Biochemist: Our target is a SmpA/OmlA domain-containing lipoprotein from Bacteroidota, and the binder is an antibody Fv.

Target: MAKFLNSALLILTLYSCQTHQMFDKKKWAEVGDLMTFPKRKSMVDDLTKNIPLKGKSYQDIISLLGQPQHSLDSTMNIGYKIDEDYGNDIDPIYTQTLLLHFDKDSTVNSFEVKEWKK

Starting design: VH: QVQLQQSGPRLVRPSQTLSLTCAISGDSISKDIVGWSWIRQSPSRGLEWLGRTYYEDKWSNDYAVSVKSRITVNPDTSRNQFTLQLNSVTPEDTALYYCARGRQLFGLAKPFFYYWGQGTLVTVSS VL: QSALTQPASVSGSPGQSITISCTGTSSDVGFLNYVSWYQQHPDKAPKVLLYEGRRRPSGVSSRFSGSKSGNTASLTISGLQAEDQADYHCSSFAFGVGVVFGGGTKLTVL

The predicted pose of the binder on its target:
Amino acid sequence: MAKFLNSALLILTLYSCQTHQMFDKKKWAEVGDLMTFPKRKSMVDDLTKNIPLKGKSYQDIISLLGQPQHSLDSTMNIGYKIDEDYGNDIDPIYTQTLLLHFDKDSTVNSFEVKEWKK
Amino acid sequence: QVQLQQSGPRLVRPSQTLSLTCAISGDSISKDIVGWSWIRQSPSRGLEWLGRTYYEDKWSNDYAVSVKSRITVNPDTSRNQFTLQLNSVTPEDTALYYCARGRQLFGLAKPFFYYWGQGTLVTVSS
Amino acid sequence: QSALTQPASVSGSPGQSITISCTGTSSDVGFLNYVSWYQQHPDKAPKVLLYEGRRRPSGVSSRFSGSKSGNTASLTISGLQAEDQADYHCSSFAFGVGVVFGGGTKLTVL
Repeated sequence: MAKFLNSALLILTLYSCQTHQMFDKKKWAEVGDLMTFPKRKSMVDDLTKNIPLKGKSYQDIISLLGQPQHSLDSTMNIGYKIDEDYGNDIDPIYTQTLLLHFDKDSTVNSFEVKEWKK
Repeated sequence: QVQLQQSGPRLVRPSQTLSLTCAISGDSISKDIVGWSWIRQSPSRGLEWLGRTYYEDKWSNDYAVSVKSRITVNPDTSRNQFTLQLNSVTPEDTALYYCARGRQLFGLAKPFFYYWGQGTLVTVSS
Repeated sequence: QSALTQPASVSGSPGQSITISCTGTSSDVGFLNYVSWYQQHPDKAPKVLLYEGRRRPSGVSSRFSGSKSGNTASLTISGLQAEDQADYHCSSFAFGVGVVFGGGTKLTVL
């Protein structure tokens, strides 16, 4: 393990730590100005990697993540707002959303983090 | 700048089909993150969302359970407009009908209707 | 039939603050963080006052504010003015149903 290998590992570790926080239910629920969620972006990777979301019931998801910010009337999908930017518009110019897809048993079948840019 | 202009008949006979058109200016019907809804209002039921069409890689629809068996909402991209068809109407379908631009994201709807048409009072009577 | 319940009417005097409630069933309360509020004057289309709970479009007075407690979202109008006399509607989602509106509240300014 050469000096250069140790330096590369340190750089990757520092980069990863600056973009990740451990999931914390209380911090996840914190609401900023204009119904923003200031802590979600830093912990969504920990949430999706290290917490077993698949197979949880809708009630378990609500208990863990709180109320969703999006819902669809004809499908079993919900969304949690991670990040967004409106600029000075009524419509956003950027969004990041955690999507949870439920099966007919109202349990999480799959999930994904999606971005949209204007 | 966005304007929604409605047109269609104001009197419809029971059992017939109610048809309305909403023409869009200042926006594309295929705009990202939006959906195109029909909403009606009556003294007995208040405001009632009926359904929408939206584009997310393809055109999709969502309809309120109360009218799902009778409603169709169609986009017309060439004319930048969308339509409501409500089949088998009864006097209980008498209402003021609005089109409105709503929000969607990845097919997920939000109850945010910023732009509304002028409204069309439709009477269902023999 | 509405999943959202509003009082049929409220009243207030000029300069006062009033609050209009919008209450969901226990299964629907969580969507009230994304309630939209609409003002409707006679013979006019509804005008959005608030969306996503508390966000105001440009041109809407800061006298209009939103909040949520338990199963109830609230619209507060401070410094009540004569032109605030109108119907007020809340809207949200009901899981498995779709977009829903409250029954509406007539505000009278005395």

What is the site like?

Structural biologist: It is mostly strands and adjoining loops, mixing hydrophobic residues such as Ile90, Leu99 and Trp116 with charged ones. All structures and binding outcomes here are computed, not measured. Binder residues are marked HC or LC, for heavy or light chain, and numbered sequentially along each. Every variant is compared with the baseline, the best design so far.

Biochemist: Is HC leucine 108 to valine likely to make the binder stickier?

Structural biologist: No, it is predicted to be less sticky. HC Leu108, in CDR-H3, rests against target His70, Ser71, Asn77 and Leu99. The shorter valine may not reach them, though there is no reliable structure to check.

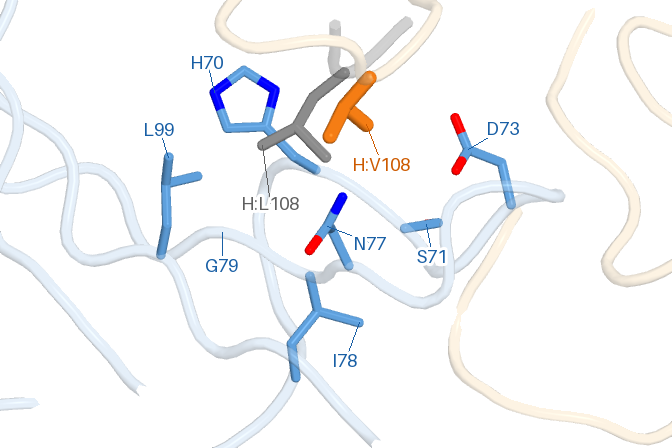
HC leucine 108 to valine, with the old side chain gray, the new one orange, and target residues including His70 and Leu99 blue. The close-ups each come from a single predicted structure, whose polar contacts are dashed; the text goes by what most predictions agree on, which may be fewer bonds.

Biochemist: Does HC leucine 105 to glycine, with LC tyrosine 34 to leucine, enhance binding?

Structural biologist: No, it reduces predicted binding. HC Leu105 lies against target Thr95 and Trp116, and LC Tyr34 against target Gln69. Both swaps remove side-chain bulk, but the new pose is uncertain and either could be responsible.

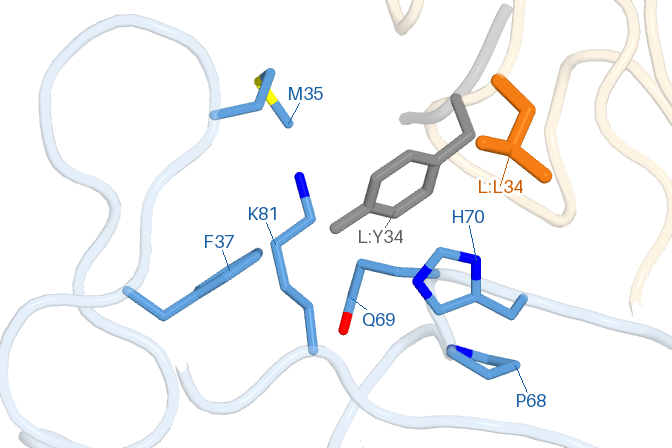
LC tyrosine 34 to leucine, with target Gln69, His70 and Lys81.

Biochemist: With LC phenylalanine 31 to leucine and LC tyrosine 34 to phenylalanine, does it bind more tightly than the baseline?

Structural biologist: No, modelled binding is essentially unchanged. LC position 31 leaves target Pro68 and only grazes Gln67, while LC Phe34 keeps target Gln69 and adds Lys81. Gains and losses may cancel. The starting design remains the baseline.

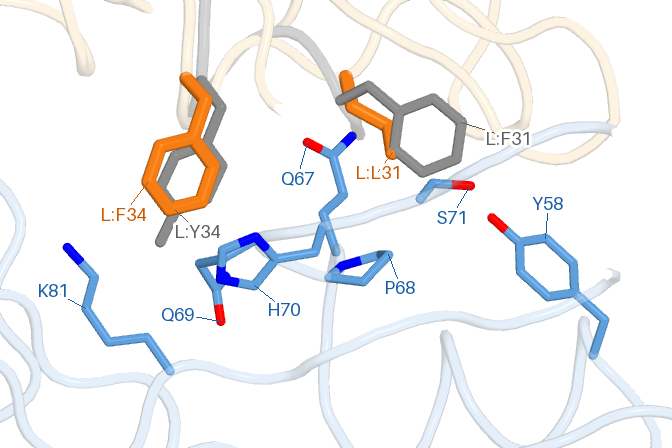
LC tyrosine 34 to phenylalanine and phenylalanine 31 to leucine, with target Gln67, Pro68, Gln69 and Lys81.

Biochemist: Is HC leucine 108 to phenylalanine likely to make it stickier?

Structural biologist: Yes, it is predicted to be stickier, and becomes the baseline. The ring keeps leucine's contacts and also reaches target Leu72, Ile78 and Gly79. A broad, flat side chain probably covers these strands better, especially where glycine leaves room.

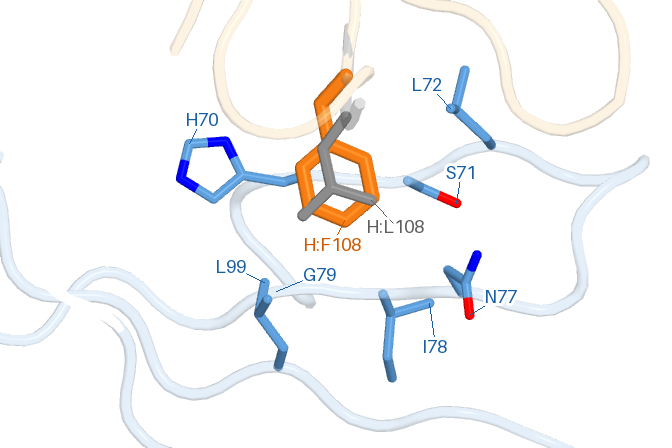
HC leucine 108 to phenylalanine, with target His70, Leu72, Ile78 and Gly79.

Biochemist: Does HC arginine 103 to glutamate enhance binding?

Structural biologist: No, it reduces computed binding. HC Arg103 forms a salt bridge with target Asp91 and hydrogen bonds to target Tyr86 and the Ile90 backbone. Glutamate loses these and puts a negative charge beside that aspartate, which probably repels it.

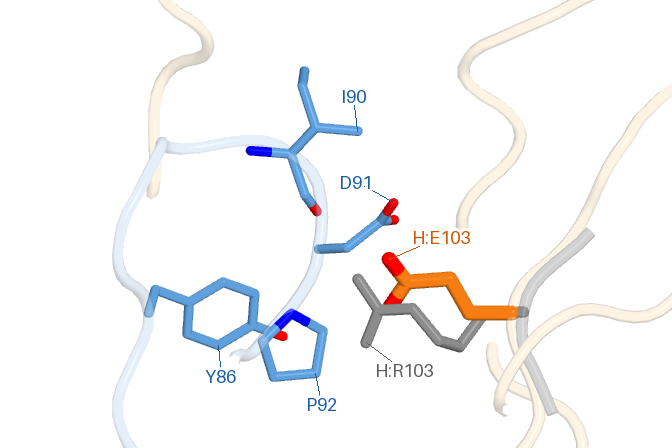
HC arginine 103 to glutamate, with target Tyr86, Ile90 and Asp91.

Biochemist: Does the HC phenylalanine 108 to serine variant bind more tightly?

Structural biologist: No, predicted binding is weaker. Serine still touches target His70 and hydrogen bonds to the Ser71 backbone, but the ring's other packing disappears. The polar bond apparently cannot replace that buried surface.

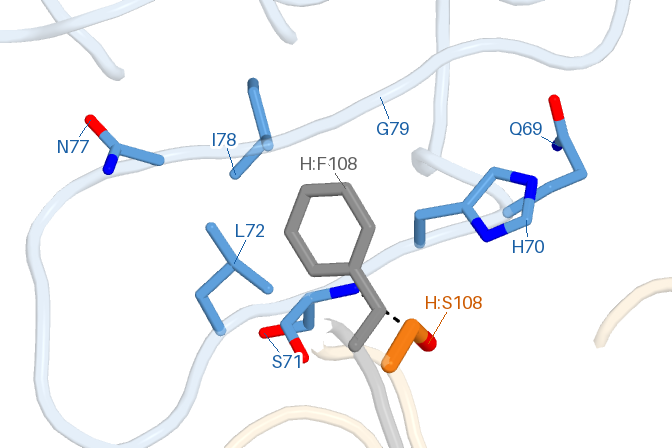
HC phenylalanine 108 to serine, with target His70, Ser71 and Leu72.

Biochemist: Are HC glycine 107 to valine and LC asparagine 33 to leucine likely to make it stickier?

Structural biologist: No, it is predicted to be far less sticky. HC position 107 shifts from grazing target Leu72 to grazing Asp73, Thr75 and Asn77, while LC position 33 stays against target Met35. Elsewhere, HC Leu105 loses target Trp116 and LC Phe31 loses target Gln67 and Pro68, though other contacts form. The loop may need glycine's flexibility, but neither swap is isolated.

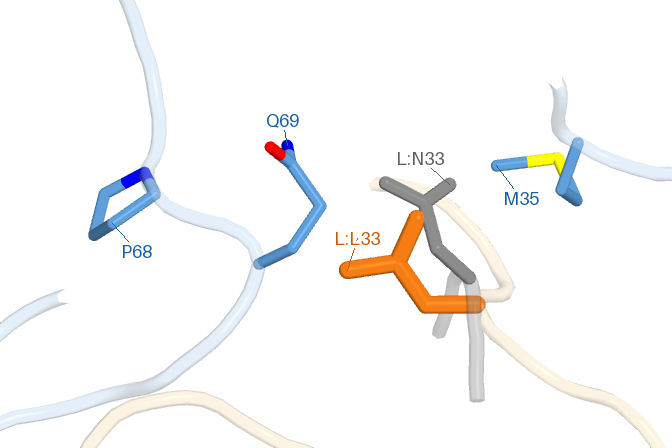
LC asparagine 33 to leucine, with target Met35, Pro68 and Gln69.

Biochemist: Does HC phenylalanine 106 to aspartate, with HC phenylalanine 112 to tryptophan, enhance binding?

Structural biologist: No, it greatly reduces predicted binding. HC Phe106 sits against target Thr97, Leu99, Lys114 and Trp116, and HC Phe112 against target Ile90. Burying a charge could be costly, and tryptophan could be too bulky, but the variant cannot be placed with confidence.

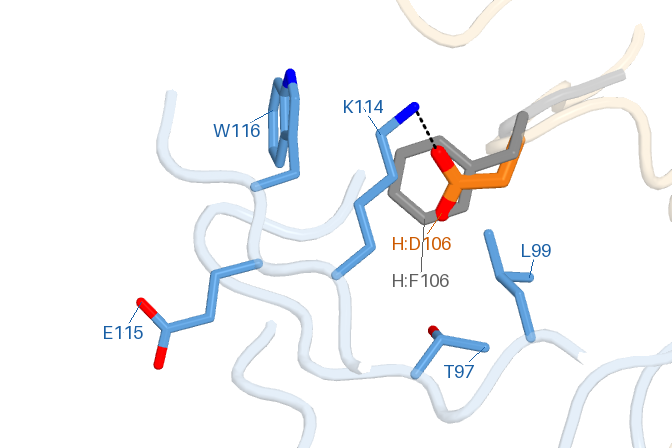
HC phenylalanine 106 to aspartate, with target Leu99, Lys114 and Trp116.

Biochemist: With HC leucine 105 to isoleucine and HC alanine 109 to proline, does it bind more tightly?

Structural biologist: Yes, modelled binding is tighter, and both swaps join the baseline. Proline settles against target Leu72, which alanine only brushed, and may stiffen the loop. HC Ile105 trades packing against target Thr95 and Trp116 for light touches on Pro92, Thr95 and Thr97. HC Glu56 also gains a salt bridge to target Lys114. The credit belongs to the pair.

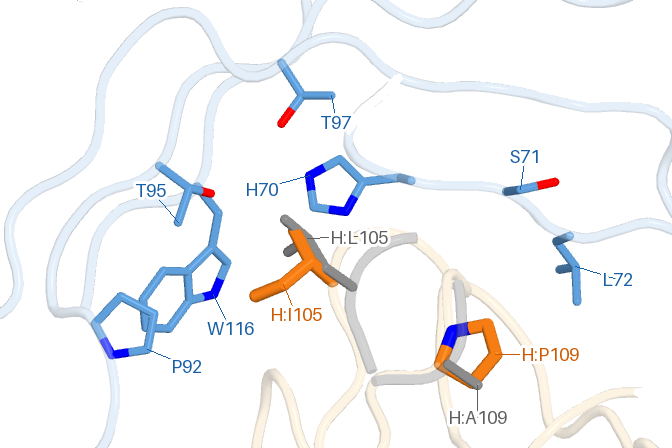
HC leucine 105 to isoleucine and alanine 109 to proline, with target Leu72, Thr95 and Trp116.

Biochemist: Are HC phenylalanine 108 to leucine and HC proline 109 to alanine likely to make it stickier?

Structural biologist: No, it is expected to be far less sticky. Both positions lose target Leu72, and leucine also misses target Ser71 and Gly79. Alanine's backbone hydrogen bond to target Ser71 apparently cannot compensate, which fits the earlier preference for a ring at HC position 108.

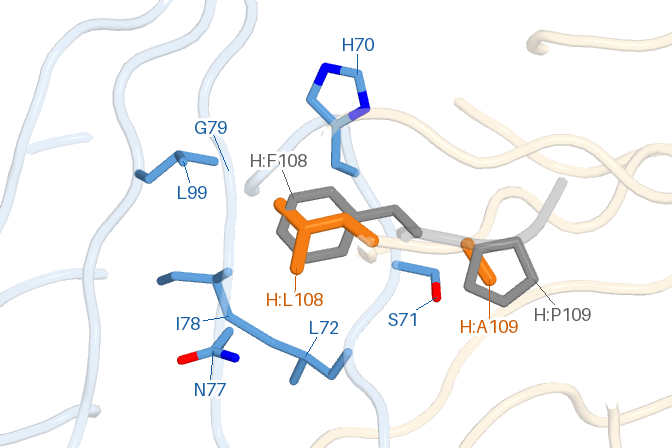
HC phenylalanine 108 to leucine and proline 109 to alanine, with target Ser71, Leu72 and Gly79.

Biochemist: Does HC lysine 110 to glutamate, with LC phenylalanine 31 to arginine, enhance binding?

Structural biologist: Yes, it enhances predicted binding, and both swaps are carried forward. HC Lys110 hydrogen bonds to target His70 and the Gln69 backbone, whereas glutamate only skims that histidine. LC position 31 moves from target Ser71, its partner in the baseline, to Gln67. These contacts do not explain the gain.

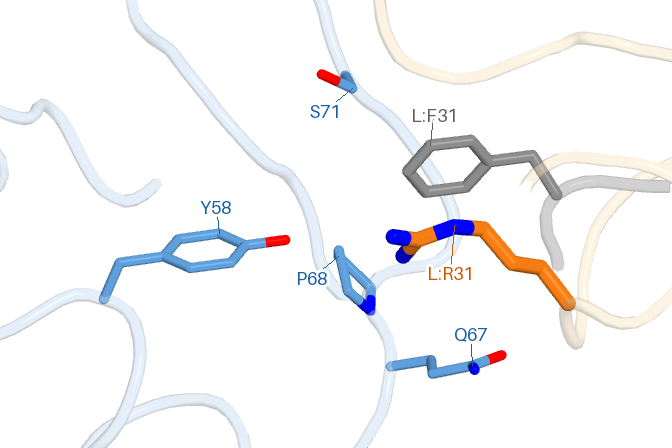
LC phenylalanine 31 to arginine, with target Gln67, Pro68 and Ser71.

Biochemist: With HC phenylalanine 112 to arginine and LC glycine 53 to valine, does it bind more tightly?

Structural biologist: No, computed binding is weaker. HC position 112 exchanges packing against target Ile90 for a hydrogen bond to Tyr86, and HC Arg103 loses its salt bridge to target Asp91, although HC Lys31 gains one. LC position 53 makes no lasting contact either way. The losses may matter, but valine could also contribute indirectly.

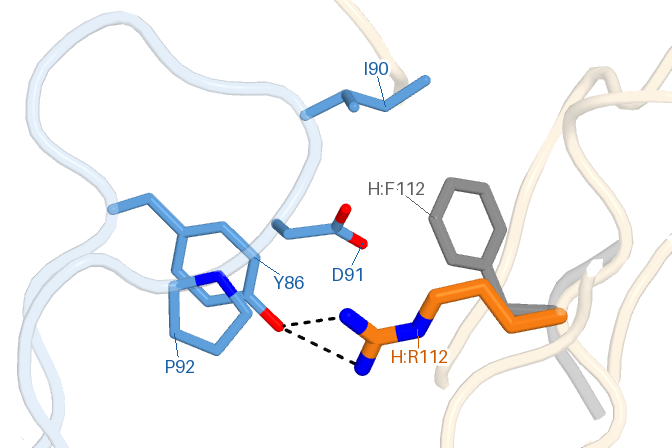
HC phenylalanine 112 to arginine, with target Tyr86, Ile90 and Asp91.

Biochemist: Are LC leucine 32 to tyrosine and LC glycine 53 to valine likely to make it stickier?

Structural biologist: No, it is predicted to be far less sticky. LC Leu32 only brushes target Pro68 and Gln69, whereas tyrosine hydrogen bonds to target Ser71, and valine newly grazes target Met35. However, HC Phe106 loses target Glu115, HC Phe108 loses target Gly79, and HC Asp62 loses its hydrogen bond to target Ser74. Added LC bulk may unseat the HC.

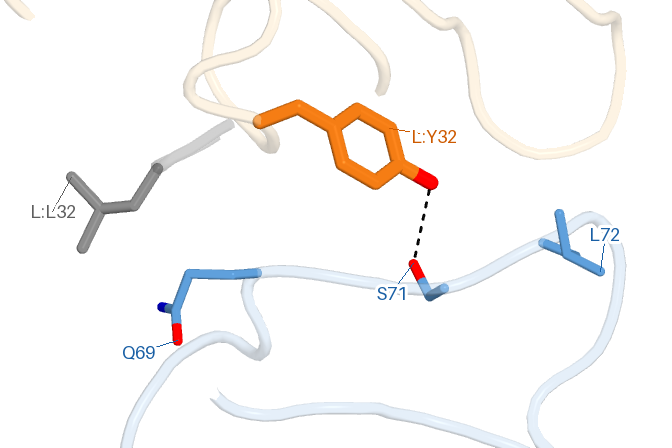
LC leucine 32 to tyrosine, with the old binder laid onto the new pose beside target Gln69, Ser71 and Leu72.

Biochemist: Does HC arginine 103 to proline, with LC leucine 32 to tyrosine, enhance binding?

Structural biologist: No, it greatly reduces modelled binding. Neither new side chain holds a steady contact, so arginine's bonds to target Tyr86, Ile90 and Asp91 vanish. That echoes the glutamate variant, although tyrosine may share the blame.

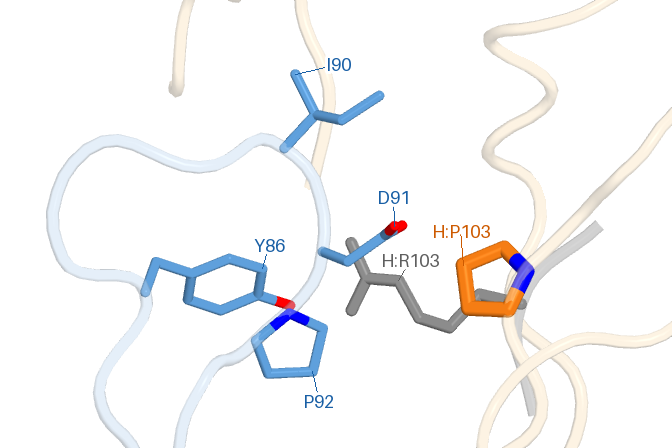
HC arginine 103 to proline, with target Tyr86, Ile90 and Asp91.

Biochemist: Which design comes out best overall?

Structural biologist: The one carrying HC Ile105, Phe108, Pro109 and Glu110 with LC Arg31. It is predicted to bind far better than the start, and its interface is modelled with confidence.

Final design: VH: QVQLQQSGPRLVRPSQTLSLTCAISGDSISKDIVGWSWIRQSPSRGLEWLGRTYYEDKWSNDYAVSVKSRITVNPDTSRNQFTLQLNSVTPEDTALYYCARGRQIFGFPEPFFYYWGQGTLVTVSS VL: QSALTQPASVSGSPGQSITISCTGTSSDVGRLNYVSWYQQHPDKAPKVLLYEGRRRPSGVSSRFSGSKSGNTASLTISGLQAEDQADYHCSSFAFGVGVVFGGGTKLTVL

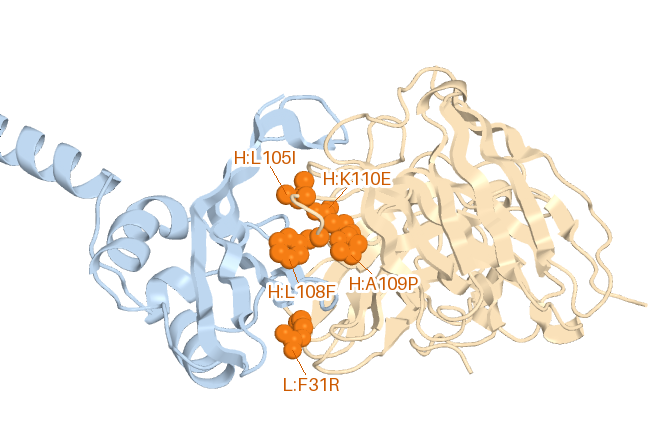
The whole final complex, with the target pale blue, the binder pale orange, and side chains that differ from the start as orange spheres.

Biochemist: So what does this target want from a binder?

Structural biologist: The predictions favor an interface built around CDR-H3. The clearest preferences are an aromatic ring at HC position 108, covering the target strands around Leu72 and Gly79, and arginine at HC position 103, facing target Asp91. Leucine, valine and serine do less well at the former, and glutamate at the latter.

Paired swaps give more tentative support for keeping HC Phe106 against target Leu99 and Trp116, HC Phe112 against target Ile90, and glycine at HC position 107. HC Ile105 with Pro109 is favored as a pair, as is HC Glu110 with LC Arg31.

The predictions argue against replacing those HC rings with charged side chains, or adding bulk at LC positions 32 and 53. They also suggest that a new hydrogen bond here is a poor trade for lost hydrophobic packing.